Mutations in a minibinder against Culicoides sonorensis CSON003136

The target was the CSON003136 protein of Culicoides sonorensis, or possibly one domain of it.

Target sequence: MPLQITVILLFILKNFNVHCASKYFMAESPILCPNNNQMIAKVKNYSLHNENKAVIVQAIIEVNETLKGPIELTITLEKCNMEKTKCSNFPPFNYPDTCPILTTTFFGTKFFERIEPKLECPLKVGNYTFNKSEIDFTQLEKVPFDVGRYKVKWMFYQSKGLAKKRMVMCFGATAKIMMSSNRGRKN

Starting binder sequence: EPVNLHKDPEGYEMFRDRAAEMLGIEDKDIIDELVSAFNDEINTEGVDTDLFPLSFLIHAFLDQYKANQ

Computed backbone of the complex, before any changes:
Amino acid sequence: MPLQITVILLFILKNFNVHCASKYFMAESPILCPNNNQMIAKVKNYSLHNENKAVIVQAIIEVNETLKGPIELTITLEKCNMEKTKCSNFPPFNYPDTCPILTTTFFGTKFFERIEPKLECPLKVGNYTFNKSEIDFTQLEKVPFDVGRYKVKWMFYQSKGLAKKRMVMCFGATAKIMMSSNRGRKN
Amino acid sequence: EPVNLHKDPEGYEMFRDRAAEMLGIEDKDIIDELVSAFNDEINTEGVDTDLFPLSFLIHAFLDQYKANQ
């Protein structure tokens, strides 16, 4: 069988198996970055738990200084196997200005819409809260990432046109993607 | 309505070209068929591609490719 046909058949068979035993997303642990308490936008009371098919988020973002100018966002994603013995990093996601994404869906979720008061630019001094906010990951779960353990970090920077940017907020989470059927115990 | 990578030719071409670059695949027939199969899966699952950055979908494609090796 030609290599091209074999590669295509393997891709098709993998996708068919996903349909028979669906994947699900499960949040695990919140992550606070090491210098969180010293940041202009400090994350407090951060917790995650799963409920039904959503993730319930509690957090307070304490902004101590008005953040003028564009706020850059870098998202890093690390994938490990279930045993955490083999890990690799995806190329980072970079947004030169966070403001355009505050009013749209973000990775198939309405993540920024759950924050009260609503985030605006410039970001003013104040407390911004996820109050047991339900985040729907239905669209994200449909994207065919492989089974594994994932670590995501959101890093926000203010450059002010300087050669070196300043990190103003950083937080993250771990999550699993698993098969929903009888195989959940083995992975 | 879900956005199909085939229905947005500019987006599809950007996806294919980036994926080929990252995998080092020069054979256009091979990369086209791999990308077409991925697109068929995301359409079957009902993924609304407009909700995601193109780079995120490329990462999912690369992850599936590696898992199938």
């Amino acid at each position: 069988m030609p290599l091209q046909i074999t590669v295509i058949l393997l891709f098709i068979l993998k996708n068919f198996n996903v349909h028979c035993a669906s994947k699900y997303f499960m949040a695990e642990s919140p992550i606070l970055c090491p210098n969180n308490n010293q940041m202009i936008a400090k994350v407090k009371n951060y917790s995650l738990h799963n409920e039904n098919k959503a993730v319930i988020v509690q957090a307070i973002i304490e902004v101590n200084e008005t953040l003028k100018g564009p706020i850059e966002l870098t998202i890093t994603l690390e994938k490990c196997n279930m045993e955490k013995t083999k890990c690799s990093n995806f190329p980072p996601f970079n947004y030169p200005d966070t403001c355009p994404i505050l009013t749209t869906t973000f990775f198939g979720t309405k993540f920024f819409e759950r924050i009260e008061p609503k985030l605006e630019c410039p970001l003013k001094v104040g407390n911004y809260t996820f109050n047991k906010s339900e985040i729907d990951f239905t669209q994200l779960e449909k994207v065919p990432f492989d089974v594994g353990r994932y670590k995501v970090k959101w890093m926000f920077y203010q450059s002010k046109g300087l050669a070196k940017k300043r990190m103003v907020m950083c937080f993250g989470a771990t999550a699993k993607i698993m098969m929903s059927s009888n195989r959940g115990r083995k992975n | 309505e879900p956005v199909n990578l085939h229905k947005d030719p500019e987006g599809y071409e950007m996806f294919r070209d980036r994926a080929a670059e990252m995998l080092g695949i020069e054979d256009k027939d091979i990369i086209d068929e791999l990308v077409s199969a991925f697109n068929d899966e995301i359409n079957t699952e009902g993924v609304d591609t407009d909700l995601f950055p193109l780079s995120f979908l490329i990462h999912a494609f690369l992850d599936q490719y590696k898992a199938n090796q």

No assay was performed, and all structures and effects on binding were predicted by a model.

1. F56M + L57Y was predicted to be a large loss for binding. In the binder's helix 3, F56 had lain against target F93, F107, L140, V143 and F145, while binder L57 only grazed target V143. The variant could not be placed reliably. Losing an aromatic ring from so hydrophobic a patch was a plausible cause, although crowding by the new tyrosine could also have contributed.

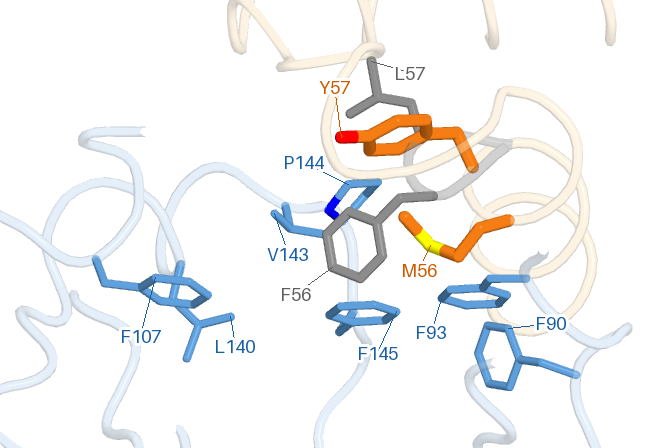
F56M + L57Y near target F93, F107, L140, V143 and F145, with old side chains in gray, new ones in orange and target residues in blue. Each close-up shows one of several predicted models, with close polar atoms joined by dashes; the text counts only contacts that most of the models share.

2. Here D63N was examined. Modelled binding was greatly diminished by it. Binder D63, in helix 3, had formed a salt bridge with target K79 and a hydrogen bond to the backbone of target D146. The similarly sized but neutral asparagine gave no dependable pose, suggesting that attraction to target K79 outweighed any repulsion from target D146.

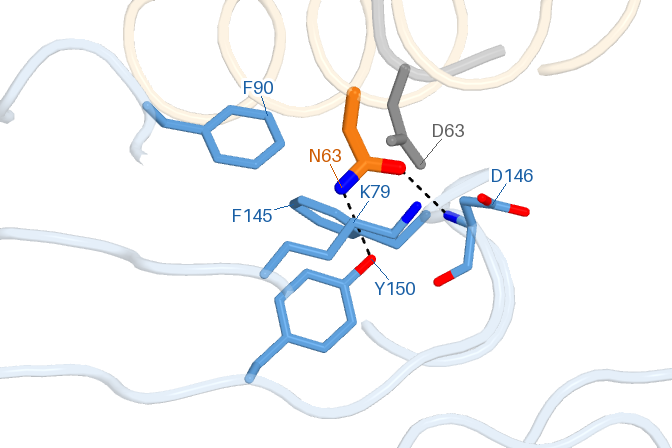
D63N with target K79, F90, F145, D146 and Y150.

3. The complex bearing L34V was predicted to be tighter than with the running best, still the starting design. Neither side chain at this helix 2 position held a steady target contact. The pose shifted, however: binder F61 came against target P144, and binder Q64 lost its hydrogen bond to that proline's backbone. The smaller valine may have acted through the binder's internal packing. L34V was carried forward.

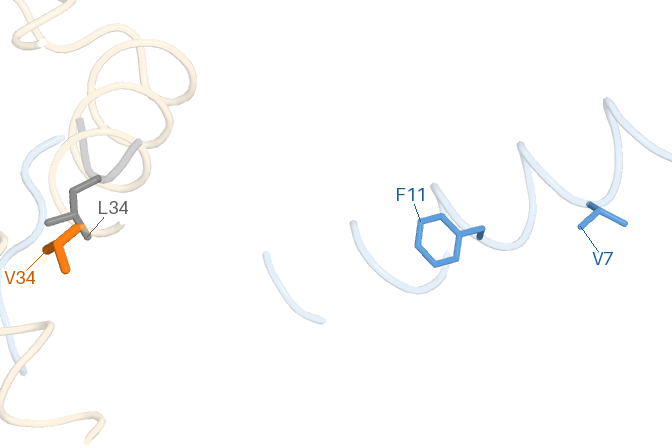
L34V with target V7 and F11.

4. E41S + V47I was a predicted loss for binding. In helix 2, serine gave up the marginal contact of binder E41 with target P144, while isoleucine in the following loop met target K142 as valine had. Binder I42 also left target P144, although binder Q64 gained a hydrogen bond to the backbone of target F145. Poorer coverage of the proline may have mattered, but neither mutation was tested alone.

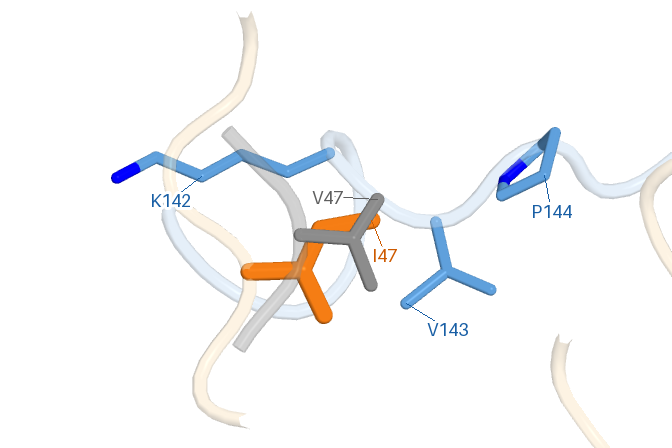
V47I with target K142, V143 and P144.

5. Here N43D + Q64R was examined. Predicted binding was sharply reduced. Binder N43, in helix 2, had no persistent target contact, whereas Q64, in helix 3, had hydrogen-bonded to target K23 and rested on target P144 and D146. No reliable pose emerged. Placing arginine near a lysine may have been unfavorable in this background, but the two charge changes were not separated here.

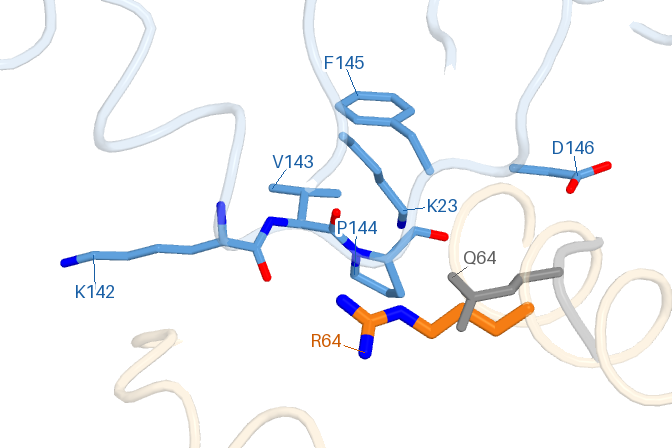
Q64R, with the variant laid onto the earlier design's pose, near target K23, P144, F145 and D146.

6. With I30K, the complex was expected to be tighter than with the running best. In this background, neither isoleucine nor lysine at this helix 2 position touched the target consistently, so the contacts did not explain the gain. I30K joined L34V in the running best.

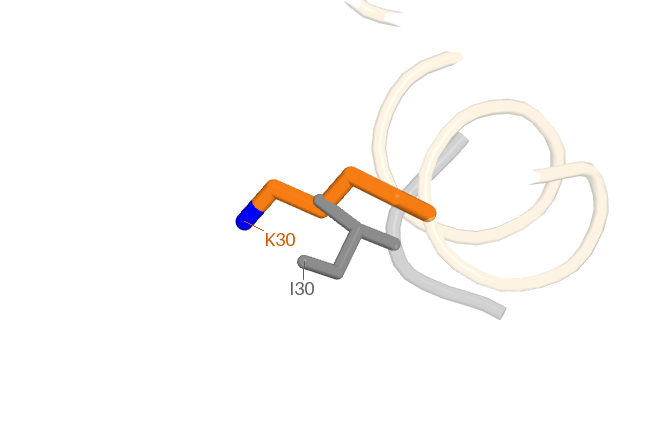
I30K, with no target residue near enough to be drawn.

7. T44I was computed to be a large loss for binding. This helix 2 position made no lasting target contact before or after, yet the pose moved. Binder F38 and E41 reached target P144, and binder V47 reached target V143, while binder E45, P53 and F56 parted from target K142, F93 and L77, respectively. The exchange appeared to be a poor one, although the contacts did not reveal what prompted it.

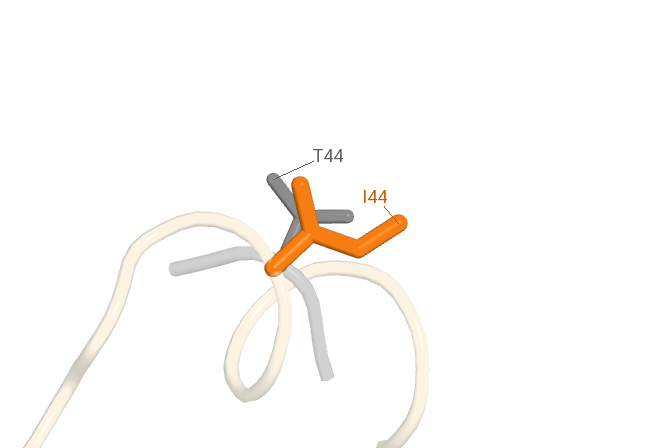
T44I, with no target residue within drawing range.

8. Here A67N was examined. Modelled binding was essentially unaffected. Binder A67, late in helix 3, had only brushed target D146, whereas asparagine lay against it and formed a hydrogen bond. Such a bond may do little more than replace bonds to water. The mutation was not retained.

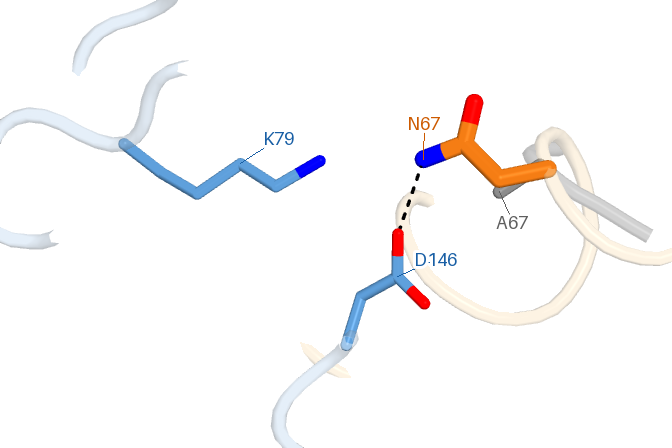
A67N with target K79 and D146.

9. The complex bearing L51I was predicted to be about as tight as with the running best. In the binder's loop, leucine had contacted target F106 and Q139. Isoleucine kept the first contact, lost the second and made a hydrogen bond through its backbone to target Y95. Either aliphatic shape seemed adequate, and leucine stayed.

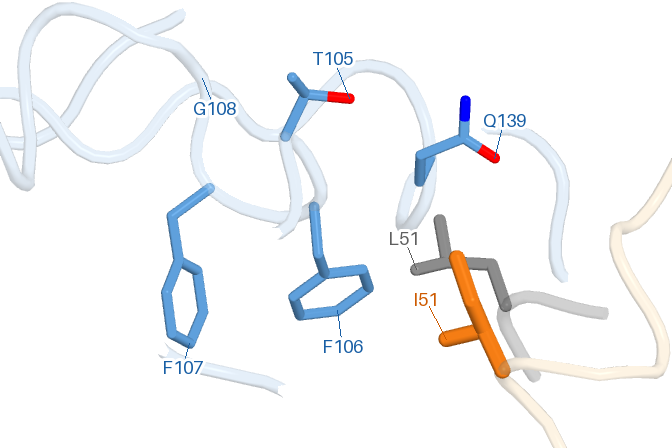
L51I with target T105, F106, F107, G108 and Q139.

10. Q64R alone was a large predicted loss for binding. Arginine still touched target P144 but lacked glutamine's hydrogen bond to target K23 and its contact with target D146. The binder shifted, bringing its R18, M22 and E41 onto target F93, P91 and P144, and drawing its E45, P53 and F56 away from target K142, F93 and L77. Q64R was thus sufficient to disturb the modelled interface without N43D.

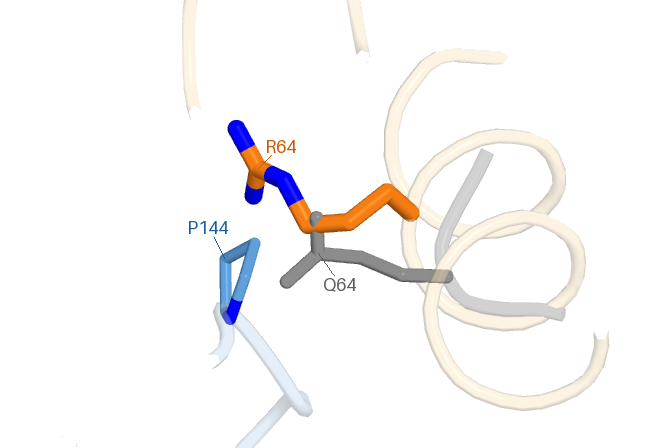
Q64R near target P144, with the old binder laid onto the new pose.

11. Here F61Y + Q64R was examined. Predicted binding was enhanced by the pair. In helix 3, Y61 rested on target P144 as phenylalanine had, and binder R64 extended across target P144, F145 and D146, despite the like charge of target K23 nearby. Since only F61Y distinguished this variant from the previous one, tyrosine accounted for the reversal, perhaps by steadying a pose in which arginine could lie along the target loop. Its effect without arginine was not tested. Both mutations were carried forward.

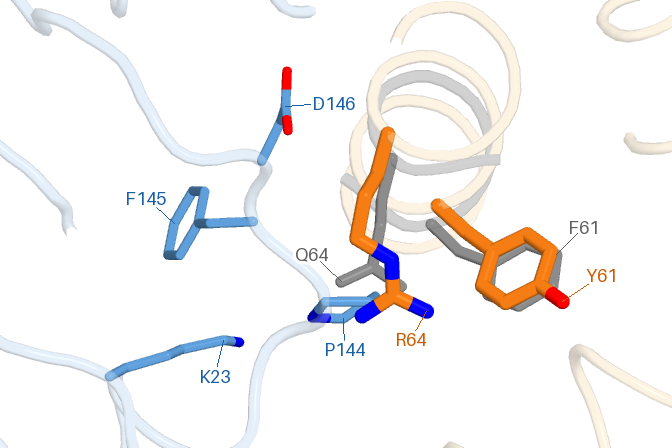
F61Y + Q64R with target K23, P144, F145 and D146.

12. With E41L + H59F, the complex was expected to be looser than with the running best. Leucine in helix 2 met target P144 more fully than glutamate had, and phenylalanine in helix 3 added target N89 to histidine's contacts with target F90 and P91. Binder R64, however, lost target F145. That loss or the removal of polar groups may have outweighed the added packing, and neither mutation could be singled out.

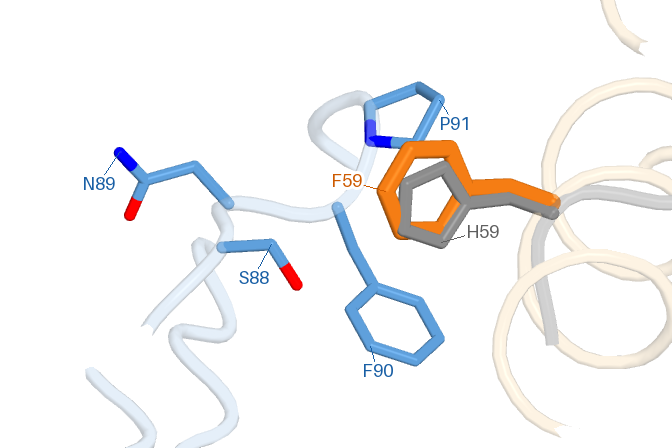
H59F with target S88, N89, F90 and P91.

13. F52K + H59S was predicted to be a severe loss for binding. Lysine in the binder's loop kept target Q139 and V143 but lost target F93 and L140, while serine in helix 3 kept target F90 and exchanged target P91 for F93. Binder E45, L51 and P53 also lost contacts, although binder R18 gained hydrogen bonds to the target backbone at P91 and P92. A charge facing a hydrophobic surface was probably costly, but the loss of the histidine ring may have shared responsibility.

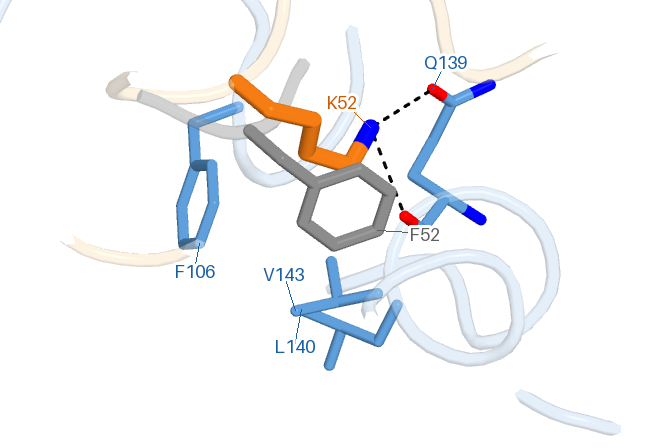
F52K near target F106, Q139, L140 and V143, with the old binder laid onto the new pose.

14. Here Y61L was examined. Computed binding was strongly diminished. Tyrosine had lain on target P144, whereas leucine found no stable target contact. In the altered pose, binder F38 and E41 reached that proline, but binder L51, P53 and F56 left target F106, F93 and L77. Aromatic rings stack well on proline, which may explain why an aliphatic side chain was no substitute.

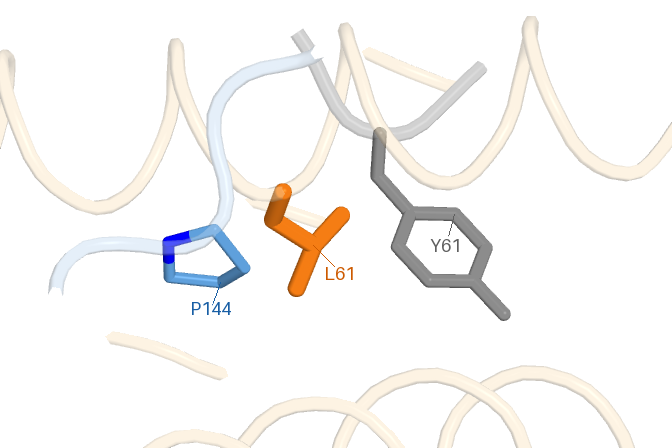
Y61L with target P144.

15. The complex bearing P2L was predicted to differ little in strength from that of the running best. Neither proline nor leucine in the binder's N-terminal loop engaged the target steadily, consistent with the neutral result. Proline was kept.

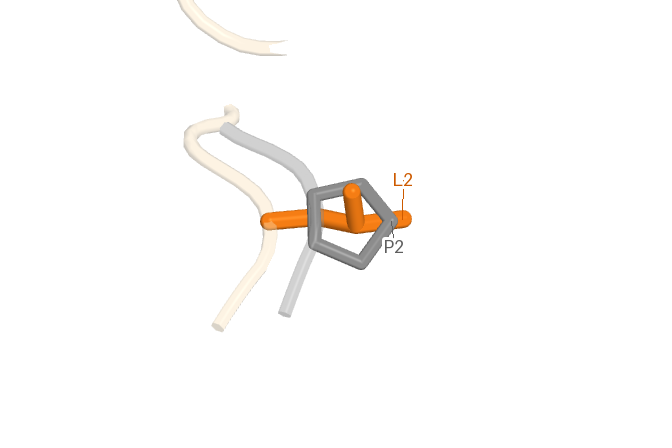
P2L, with no target residue close enough to be shown.

16. A60L was a loss for binding in the model. Alanine in helix 3 had fitted against target F90 and P144, and leucine additionally reached target F145. Binder V47 and D63 gained contacts too, but binder F52, L57 and R64 lost target L140, V143 and F145, respectively. The larger side chain probably wedged apart surfaces that had fitted closely, and it was not adopted.

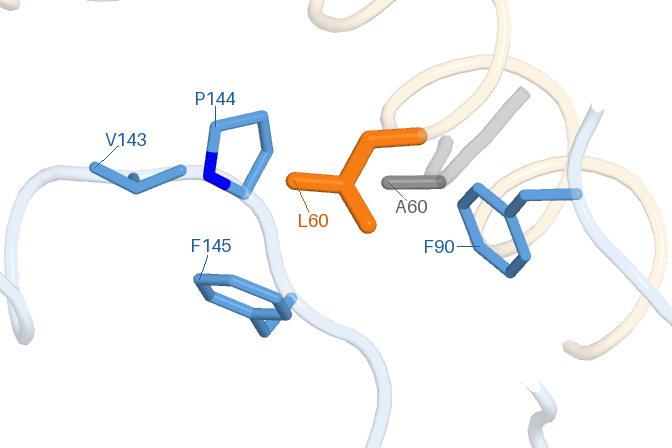
A60L with target F90, V143, P144 and F145.

The best design overall was variant 11, carrying I30K + L34V + F61Y + Q64R. It was predicted to bind far better than the starting design, and its interface was modelled with confidence.

Final binder sequence: EPVNLHKDPEGYEMFRDRAAEMLGIEDKDKIDEVVSAFNDEINTEGVDTDLFPLSFLIHAYLDRYKANQ

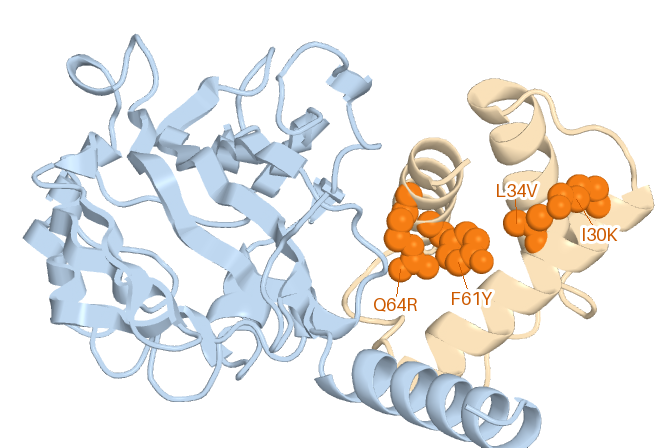
The whole final complex, with the target in pale blue, the binder in pale orange and side chains that differ from the start as orange spheres.

The predictions favored a largely hydrophobic interface carried by the binder's helix 3 and the loop before it. Aromatic binder residues F52 and F56 together covered target L77, F90, F93, L140, V143 and F145, although each was replaced only alongside another mutation. Binder position 51 accepted leucine or isoleucine against target F106, and position 60 did better with small alanine than with leucine. Histidine remained at position 59, against target F90 and P91, after two paired substitutions fared worse. Position 61 favored an aromatic ring on target P144, and arginine at 64 was favorable only when that ring was tyrosine. Position 63 favored a negative charge opposite target K79.

Away from direct contact, the predictions preferred K30, V34 and T44 in the binder's helix 2. They argued against neutralizing binder D63, enlarging A60, removing the interface's aromatic rings or introducing Q64R alone. Added contacts did not by themselves improve predicted binding, and shifts that pulled binder P53 and F56 from target F93 and L77 repeatedly accompanied large losses.